# A two-helix minibinder and its TPR domain target

Our starting design is a minibinder of 65 residues in two helices. Its first helix lies along the target and makes most of the contacts, while the end of the second touches down alongside. The target is an At2g35280-like TPR domain-containing protein from Prunus, possibly just one domain of it.

The target sequence: MNSKYFTTVGGKRRKHIHLEMPQAFIPELAWFKVMLYVATQSSEDLFRMASVCPLFQTLANTPQVWNTISMAKYPDHPSWYHDNPAVQLFLQQCRACENPESIFREAFEVFFMQGNVEALYGMRIAATAGHMEAAYYVDFLACLELVSQKRMH

The starting binder: MSPIMQEIRKLIYGIFMAKQLIFYHKQKIEEGKDVEENIKKVEESEKEVEENGKKAEELTLELLA

The predicted pose of the binder on its target:
Amino acid sequence: MNSKYFTTVGGKRRKHIHLEMPQAFIPELAWFKVMLYVATQSSEDLFRMASVCPLFQTLANTPQVWNTISMAKYPDHPSWYHDNPAVQLFLQQCRACENPESIFREAFEVFFMQGNVEALYGMRIAATAGHMEAAYYVDFLACLELVSQKRMH
Amino acid sequence: MSPIMQEIRKLIYGIFMAKQLIFYHKQKIEEGKDVEENIKKVEESEKEVEENGKKAEELTLELLA
């Protein structure tokens, strides 16, 4: 799956990102680790990096990057973005690659809107993957459920 | 799910929705669109977050006491 949108988004100015770093002098693995770090901080910066050369475009479009990419640019409520196919594709890729934020957002909706306690399974998965808000809710809801059951007995 | 847990759940979801509205309206302010109206909407939603947060905290403290 090629990153057509990566090249289009970054295309107006070739000096937009660190274009002067020669990739030939840095091992591919080191660049991949840098891209993973950049992905956690800013999806926009990651896509700017991806526009630099085909190697970076390829590395950016891997499941590991999609698993860790920040979703902060599009905070929760995908229905506000349903008219924007690029955003929908971005969110779909995050979910397809089991991004912990995607898992958390789905579990949060299922539990807090629908009341379905099976959603806690997804919250635990996100928490185990390092998602801090999911970890908070796992502990909070477990504590409330135990106390609530004790009071009802 | 207990009735008090159901109420806490609903309050937390309401806070989530209000925070999404805050983000949306702040984005419009940054774009320079209907700035005064969007500032008012942010303030209304921030008040809702505060009010629902206080209710959820009160119910949680009652449950944990």

On the binder's first helix, Ile12 sits among the target's Phe108, Phe112, Tyr137 and Phe140. Farther along, that helix meets a target loop that includes Pro75, Asp76 and Trp80. The binder's tail rests against target Leu144, Val147 and Arg151. All the structures and outcomes here are computed rather than measured, and real binding may differ.

## Y13R

Binder Tyr13 hydrogen-bonds to the target's Glu109 and lies against Phe112 and Met113. If we introduce Y13R, what we see is looser predicted binding, and the variant cannot be placed reliably on the target. Arginine could in principle pair with the glutamate, but that may not make up for losing a ring beside hydrophobic neighbors. We keep tyrosine.

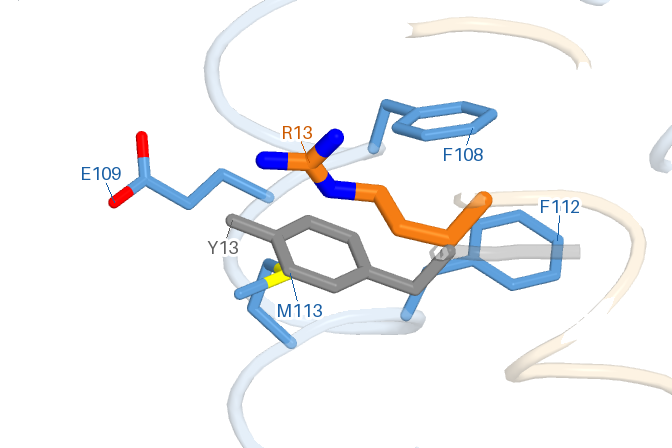
Y13R, with the old side chain in gray, the new one in orange, and target Phe108, Glu109, Phe112 and Met113 in blue. Only one of the repeated predictions is pictured each time, with dashes for its possible hydrogen bonds; some don't hold up in repeat predictions, and the text doesn't count them.

## R9I and E62G

Binder Arg9 touches target Phe111, Phe112 and Gly115, and hydrogen-bonds to the backbone of Phe112 and Met113. Binder Glu62 bonds through its own backbone to target Arg151. With R9I and E62G, the modelled association seems to deteriorate, and no clear binding arrangement emerges. Isoleucine cannot make arginine's side-chain hydrogen bonds, and glycine may fray the helix, but we cannot separate these effects. Neither is kept.

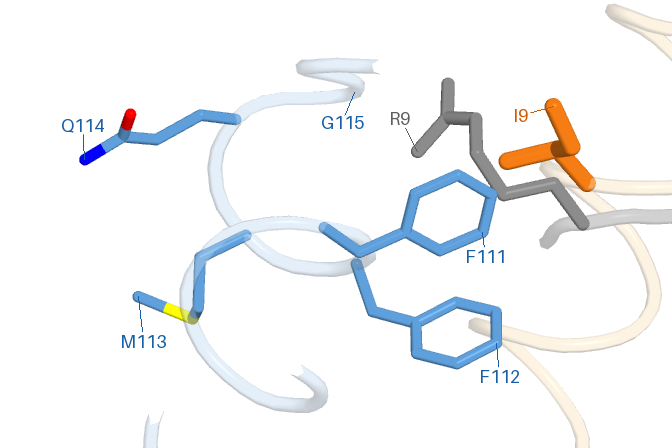
R9I beside the target stretch from Phe111 to Gly115.

## Y13L and Q20V

Let's talk about Y13L with Q20V. One removes the ring beside target Glu109 and Phe112; the other removes a glutamine that bonds to the backbone of target Asp76 and touches Trp80. The pair is predicted to hurt binding and leaves the binder's placement uncertain. Neither new side chain can hydrogen-bond, which might contribute. The starting sequence remains our working design.

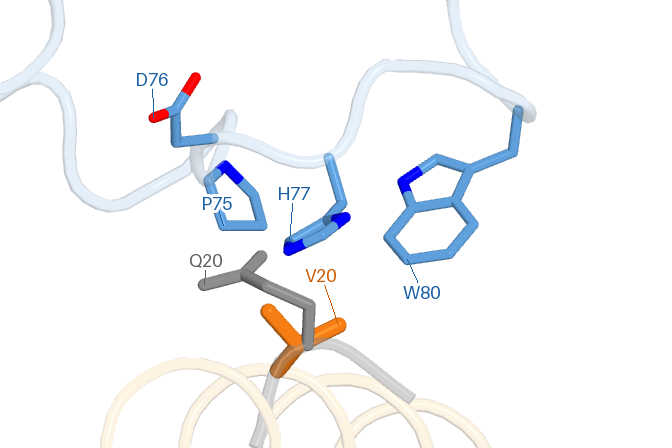
Q20V near target Pro75, Asp76, His77 and Trp80.

## L64P

Binder Leu64, at the end of the second helix, leans on target Val147. Taken on its own, L64P appears to disfavor binding in the prediction, so we discard it. We have no trustworthy complex to inspect, but proline lacks the backbone hydrogen a helix uses and may distort this last turn.

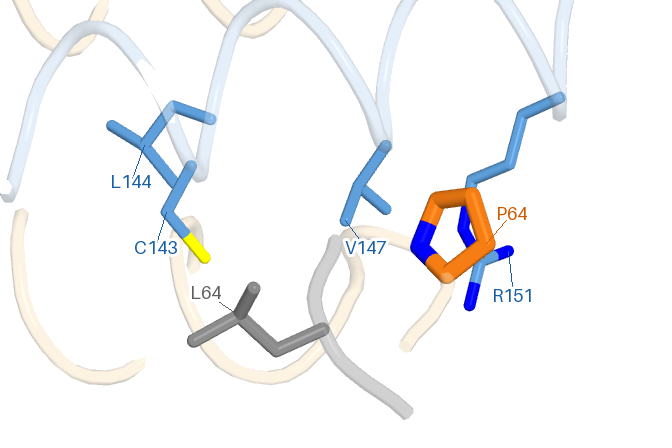
L64P laid onto the earlier design's pose, near target Leu144, Val147 and Arg151.

## R9D and I12L

Binder Arg9 reaches the target backbone at Phe112 and Met113, and binder Ile12 fills the neighboring aromatic cluster. Carrying R9D and I12L, the binder is predicted to be far weaker than the working design, with no dependable pose. A short, charged aspartate may suit this hydrophobic surface poorly, or leucine may have the wrong shape for the cluster. We drop both.

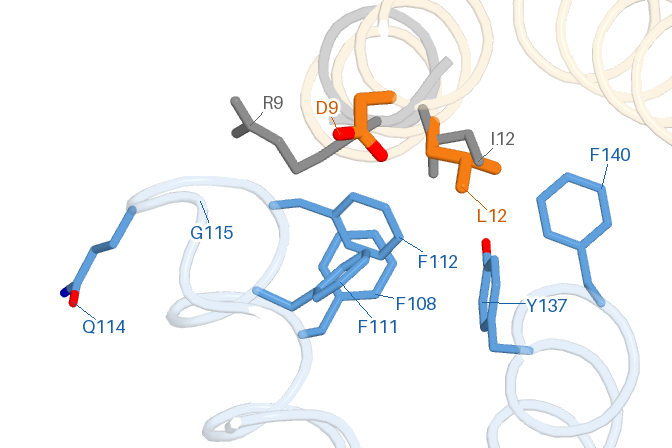
R9D and I12L among target Phe108, Phe111, Phe112, Tyr137 and Phe140.

## R9L and M17Q

This variant again replaces Arg9, beside target Phe112, along with binder Met17, which touches target His77. Introduced together, R9L and M17Q give a computed affinity that is compromised. The binder finds no convincing position, so contacts cannot tell us which substitution is responsible, and neither goes forward.

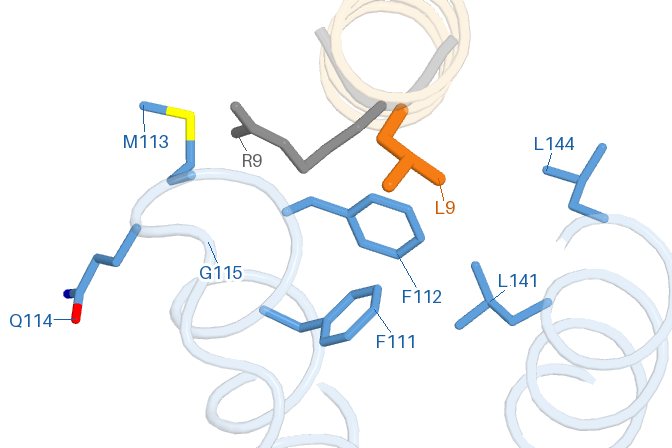
R9L with target Phe111 through Gly115, Leu141 and Leu144.

## F23K and L63Q

Binder Phe23 rests on target Pro75, while binder Leu63 spans target Leu144, Val147, Ser148 and Arg151. If we introduce F23K and L63Q, we see tighter predicted binding, and this becomes the working design.

Lys23 still meets the proline. Gln63 keeps the contact with target Leu144 and the backbone bond to Arg151 but sheds the other packing, and binder Arg9 loses touch with target Phe111. These losses do not explain a gain. Lysine may suit a partly exposed site better than phenylalanine, though neither substitution is tested alone.

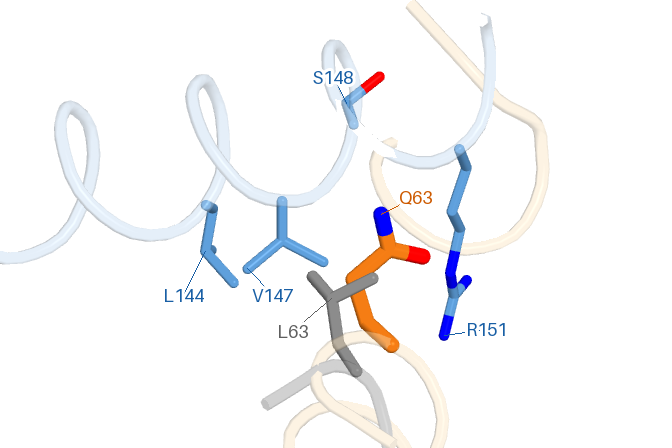
L63Q facing target Leu144, Val147, Ser148 and Arg151.

## Q63Y

The binder's new Gln63 packs only against target Leu144. With Q63Y, the modelled association seems to improve, and we carry tyrosine forward. It covers target Leu144, Val147 and Ser148, hydrogen-bonds to the Ser148 backbone, and retains its backbone bond to Arg151. That broader coverage probably outweighs two losses elsewhere: binder Gln20 leaves target Trp80, and binder Glu62 no longer bonds to target Arg151.

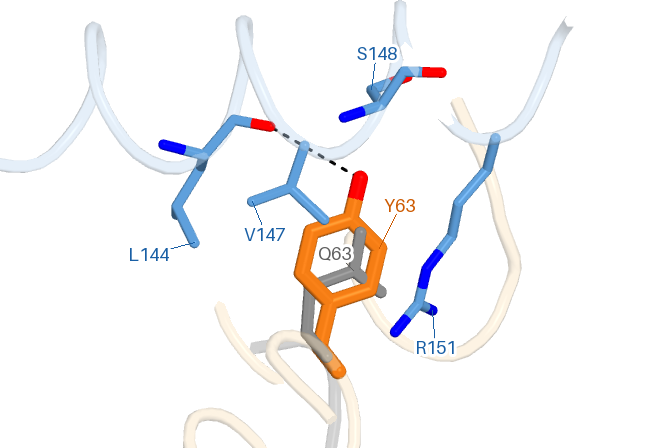
Q63Y against target Leu144, Val147, Ser148 and Arg151.

## S45L

Let's turn to S45L, at a position in the binder's second helix with no consistent target contact. It hurts predicted binding, so serine stays. Leucine makes no lasting contact either, and the interface offers no explanation.

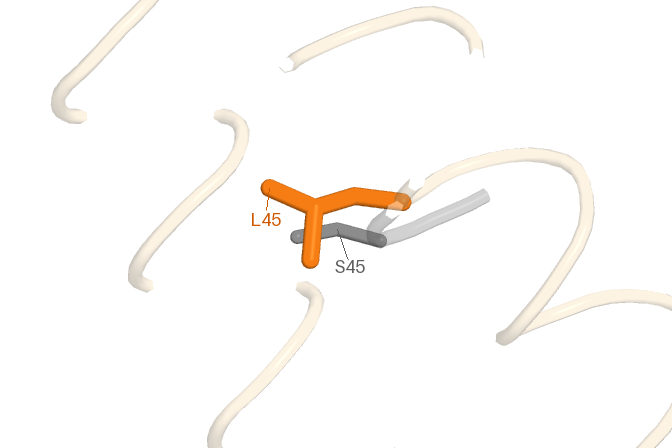
S45L, with no target residue close enough to draw.

## F16Y

In the working design, Phe16 lies on the first helix against target Asp76, Phe104 and Phe108. Taken on its own, F16Y appears to favor predicted binding by a large margin, and we adopt it. The ring keeps those neighbors, and tyrosine adds a hydrogen bond to Asp76. This site is part aromatic and part acidic, and the added hydroxyl likely lets a single side chain satisfy both parts.

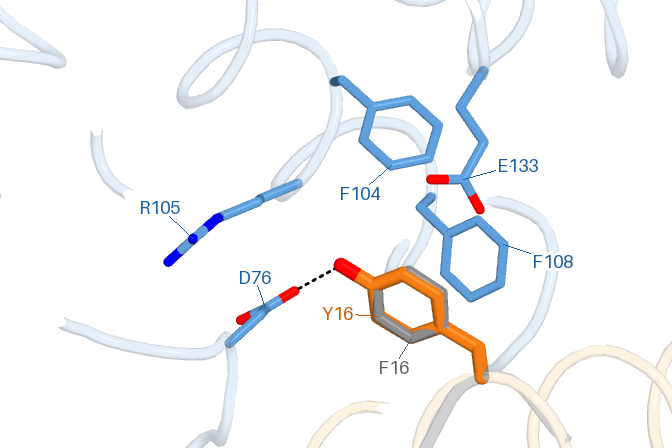
F16Y among target Asp76, Phe104, Arg105, Phe108 and Glu133.

## K23R

Binder Lys23 lies against target Pro75. Carrying K23R, the binder is expected to bind about as well as the working design. Arginine touches the same proline, suggesting that either long, positively charged side chain serves here. We keep lysine.

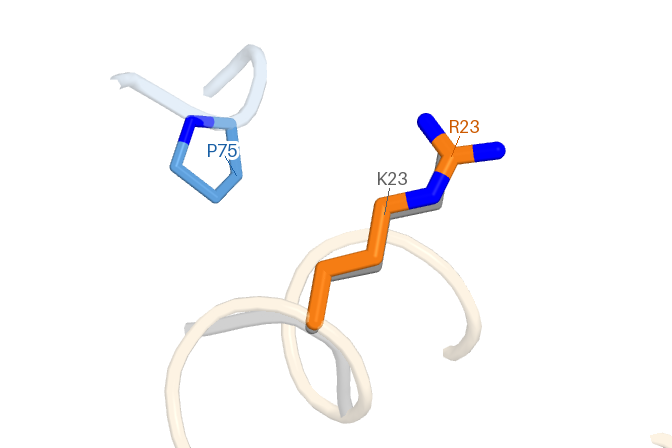
K23R next to target Pro75.

## Y63W

Binder Tyr63 now covers target Leu144 and Val147, with its backbone bonded to Arg151. Introduced into the binder, Y63W gives a lower computed affinity, so tyrosine stays. Tryptophan makes the same contacts, which leaves the decline unexplained, although its bulkier ring might fit less comfortably.

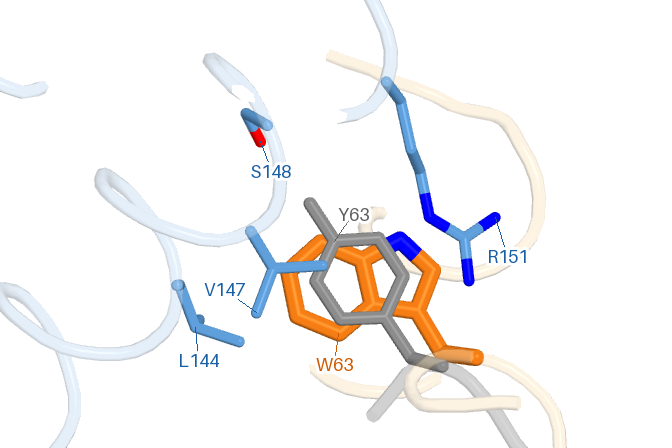
Y63W beside target Leu144, Val147, Ser148 and Arg151.

## Q20N

Binder Gln20 touches target Asp76 and hydrogen-bonds to its backbone. If we introduce Q20N, we see steady binding in the prediction. Asparagine preserves both interactions and also meets target Pro75, so the shorter amide apparently reaches far enough. The working design retains glutamine.

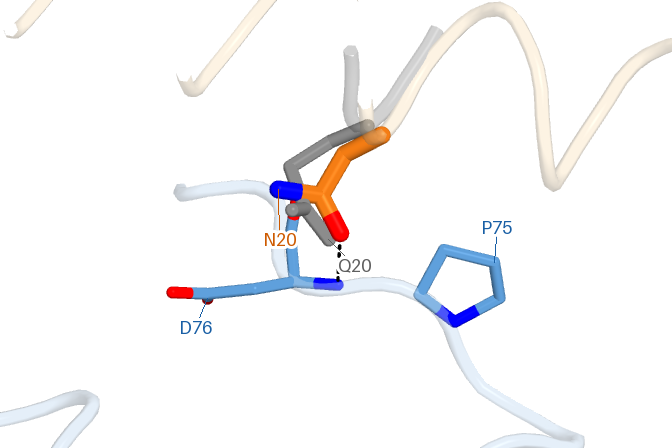
Q20N alongside target Pro75 and Asp76.

## L21M

Binder Leu21, on the first helix, rests against target Trp80. With L21M, the modelled association seems to hold. Methionine lies on the same ring, probably offering a similar hydrophobic surface, and we do not carry it forward.

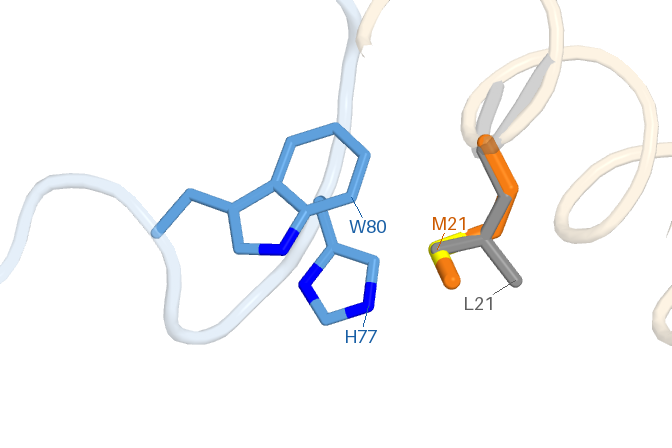
L21M near target His77 and Trp80.

## M17K

Let's talk about M17K, replacing a methionine that now only grazes target Asp76 and Pro78. It leaves predicted binding about the same, so methionine stays.

Yet lysine forms salt bridges with target Asp76 and Glu109, bonds to the Asp76 backbone and touches Pro78. Binder Tyr13 also regains its hydrogen bond and packing with target Glu109, and binder Leu21 meets target His77. Perhaps the cost of stripping water from the charges cancels the benefit of pairing them.

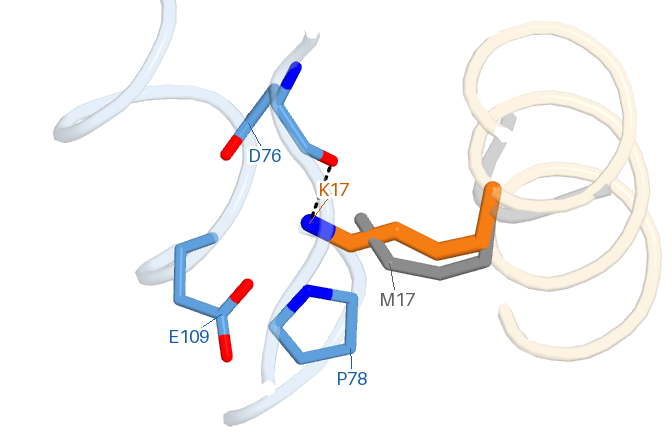
M17K with target Asp76, Pro78 and Glu109.

## Y13D

In the working design, Tyr13 lies across target Phe108, Phe112 and Met113. Taken on its own, Y13D is predicted to disfavor binding heavily, and we reject it. No reliable pose remains. Aspartate removes the ring and would bring a negative charge near both hydrophobic residues and target Glu109, a plausible double penalty.

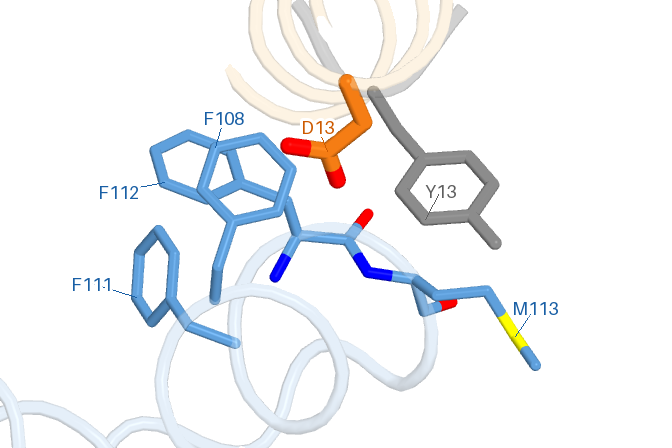
Y13D laid onto the earlier design's pose, with target Phe108, Phe111, Phe112 and Met113.

## I12S and Y13F

Binder Ile12 contacts target Phe108, Phe112, Tyr137 and Phe140, while binder Tyr13 shares the first two and adds target Met113. Carrying I12S and Y13F, the binder is predicted to be far weaker than the working design, and we keep neither.

Phe13 preserves tyrosine's packing, but Ser12 reaches only target Phe112, and binder Arg9 loses its bond to target Met113. The small, polar serine in the aromatic cluster is the likelier cause, though this pair cannot prove it.

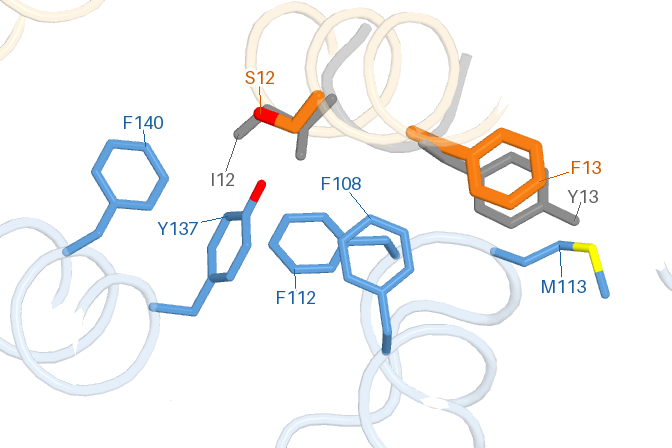
I12S and Y13F among target Phe108, Phe112, Met113, Tyr137 and Phe140.

## Y16E and L64F

Binder Tyr16 bonds to target Asp76 beside Phe104 and Phe108, and binder Leu64 touches target Leu144 and Val147. Introduced together, Y16E and L64F give a computed affinity that is severely compromised, with no well-defined complex. Glutamate gives up the ring and may repel the aspartate, while phenylalanine could crowd the tail. We cannot apportion the loss, and both are dropped.

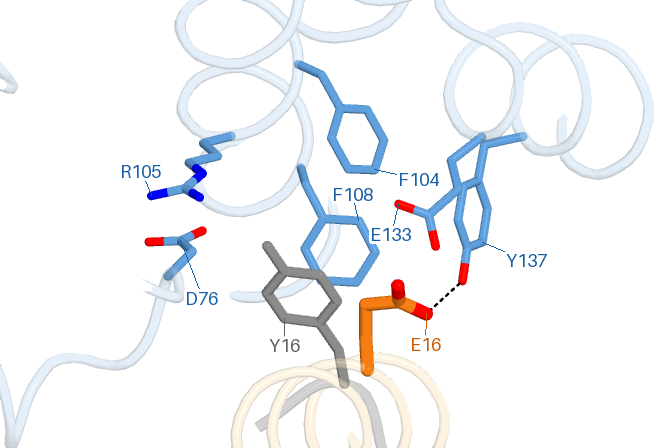
Y16E near target Asp76, Phe104, Arg105, Phe108 and Glu133.

## R9A and L21F

Binder Arg9 still bonds to the backbone of target Phe112 and Met113 and touches Gly115, while binder Leu21 meets target Trp80. If we introduce R9A and L21F, we see tighter predicted binding, and both join the working design.

Ala9 touches only target Phe112, Phe21 lies against target Trp80, and binder Tyr13 regains packing with target Glu109. Alanine favors helices, and phenylalanine offers ring-to-ring contact, so either could contribute. Arginine's hydrogen bonds appear dispensable in this setting. The earlier losses involving position 9 may therefore reflect the particular replacements, their partner substitutions or the earlier background.

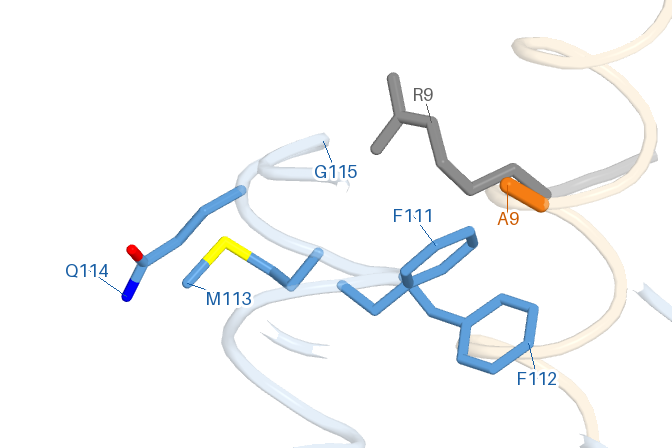
R9A beside target Phe111 through Gly115.

## R9A, F16Y, L21F, F23K and L63Y together

That last variant is our best overall. With these five substitutions, it is predicted to bind far better than the starting design, and its interface is modelled with confidence.

The final sequence: MSPIMQEIAKLIYGIYMAKQFIKYHKQKIEEGKDVEENIKKVEESEKEVEENGKKAEELTLEYLA

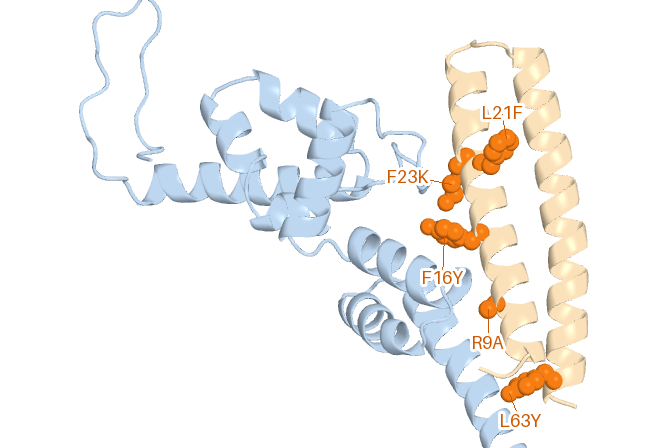
The whole final complex, with the target in pale blue, the binder in pale orange, and side chains that differ from the start as orange spheres.

So what does this target want? At the center, the predictions favor a hydrophobic helix face, with binder Ile12 among target Phe108, Phe112, Tyr137 and Phe140, and an aromatic ring next door at binder position 13. The clearest single preference is tyrosine at binder position 16, which lies against target Phe104 and Phe108 while bonding to Asp76.

Along the target's loop, the predictions favor an amide at binder position 20 for the Asp76 backbone and hydrophobic side chains against Trp80, here binder Phe21 and Tyr24. Lysine and arginine serve about equally at binder position 23, and alanine can suffice at 9, at least alongside Phe21. At the tail, binder Tyr63 and Leu64 are the favored cover for target Leu144 and Val147.

The predictions argue against either charge at binder position 13, tryptophan at 63, proline at 64 and, for unclear reasons, leucine at 45. With less certainty, because these came in pairs, they also argue against acidic side chains at 9 or 16 and a small polar one at 12.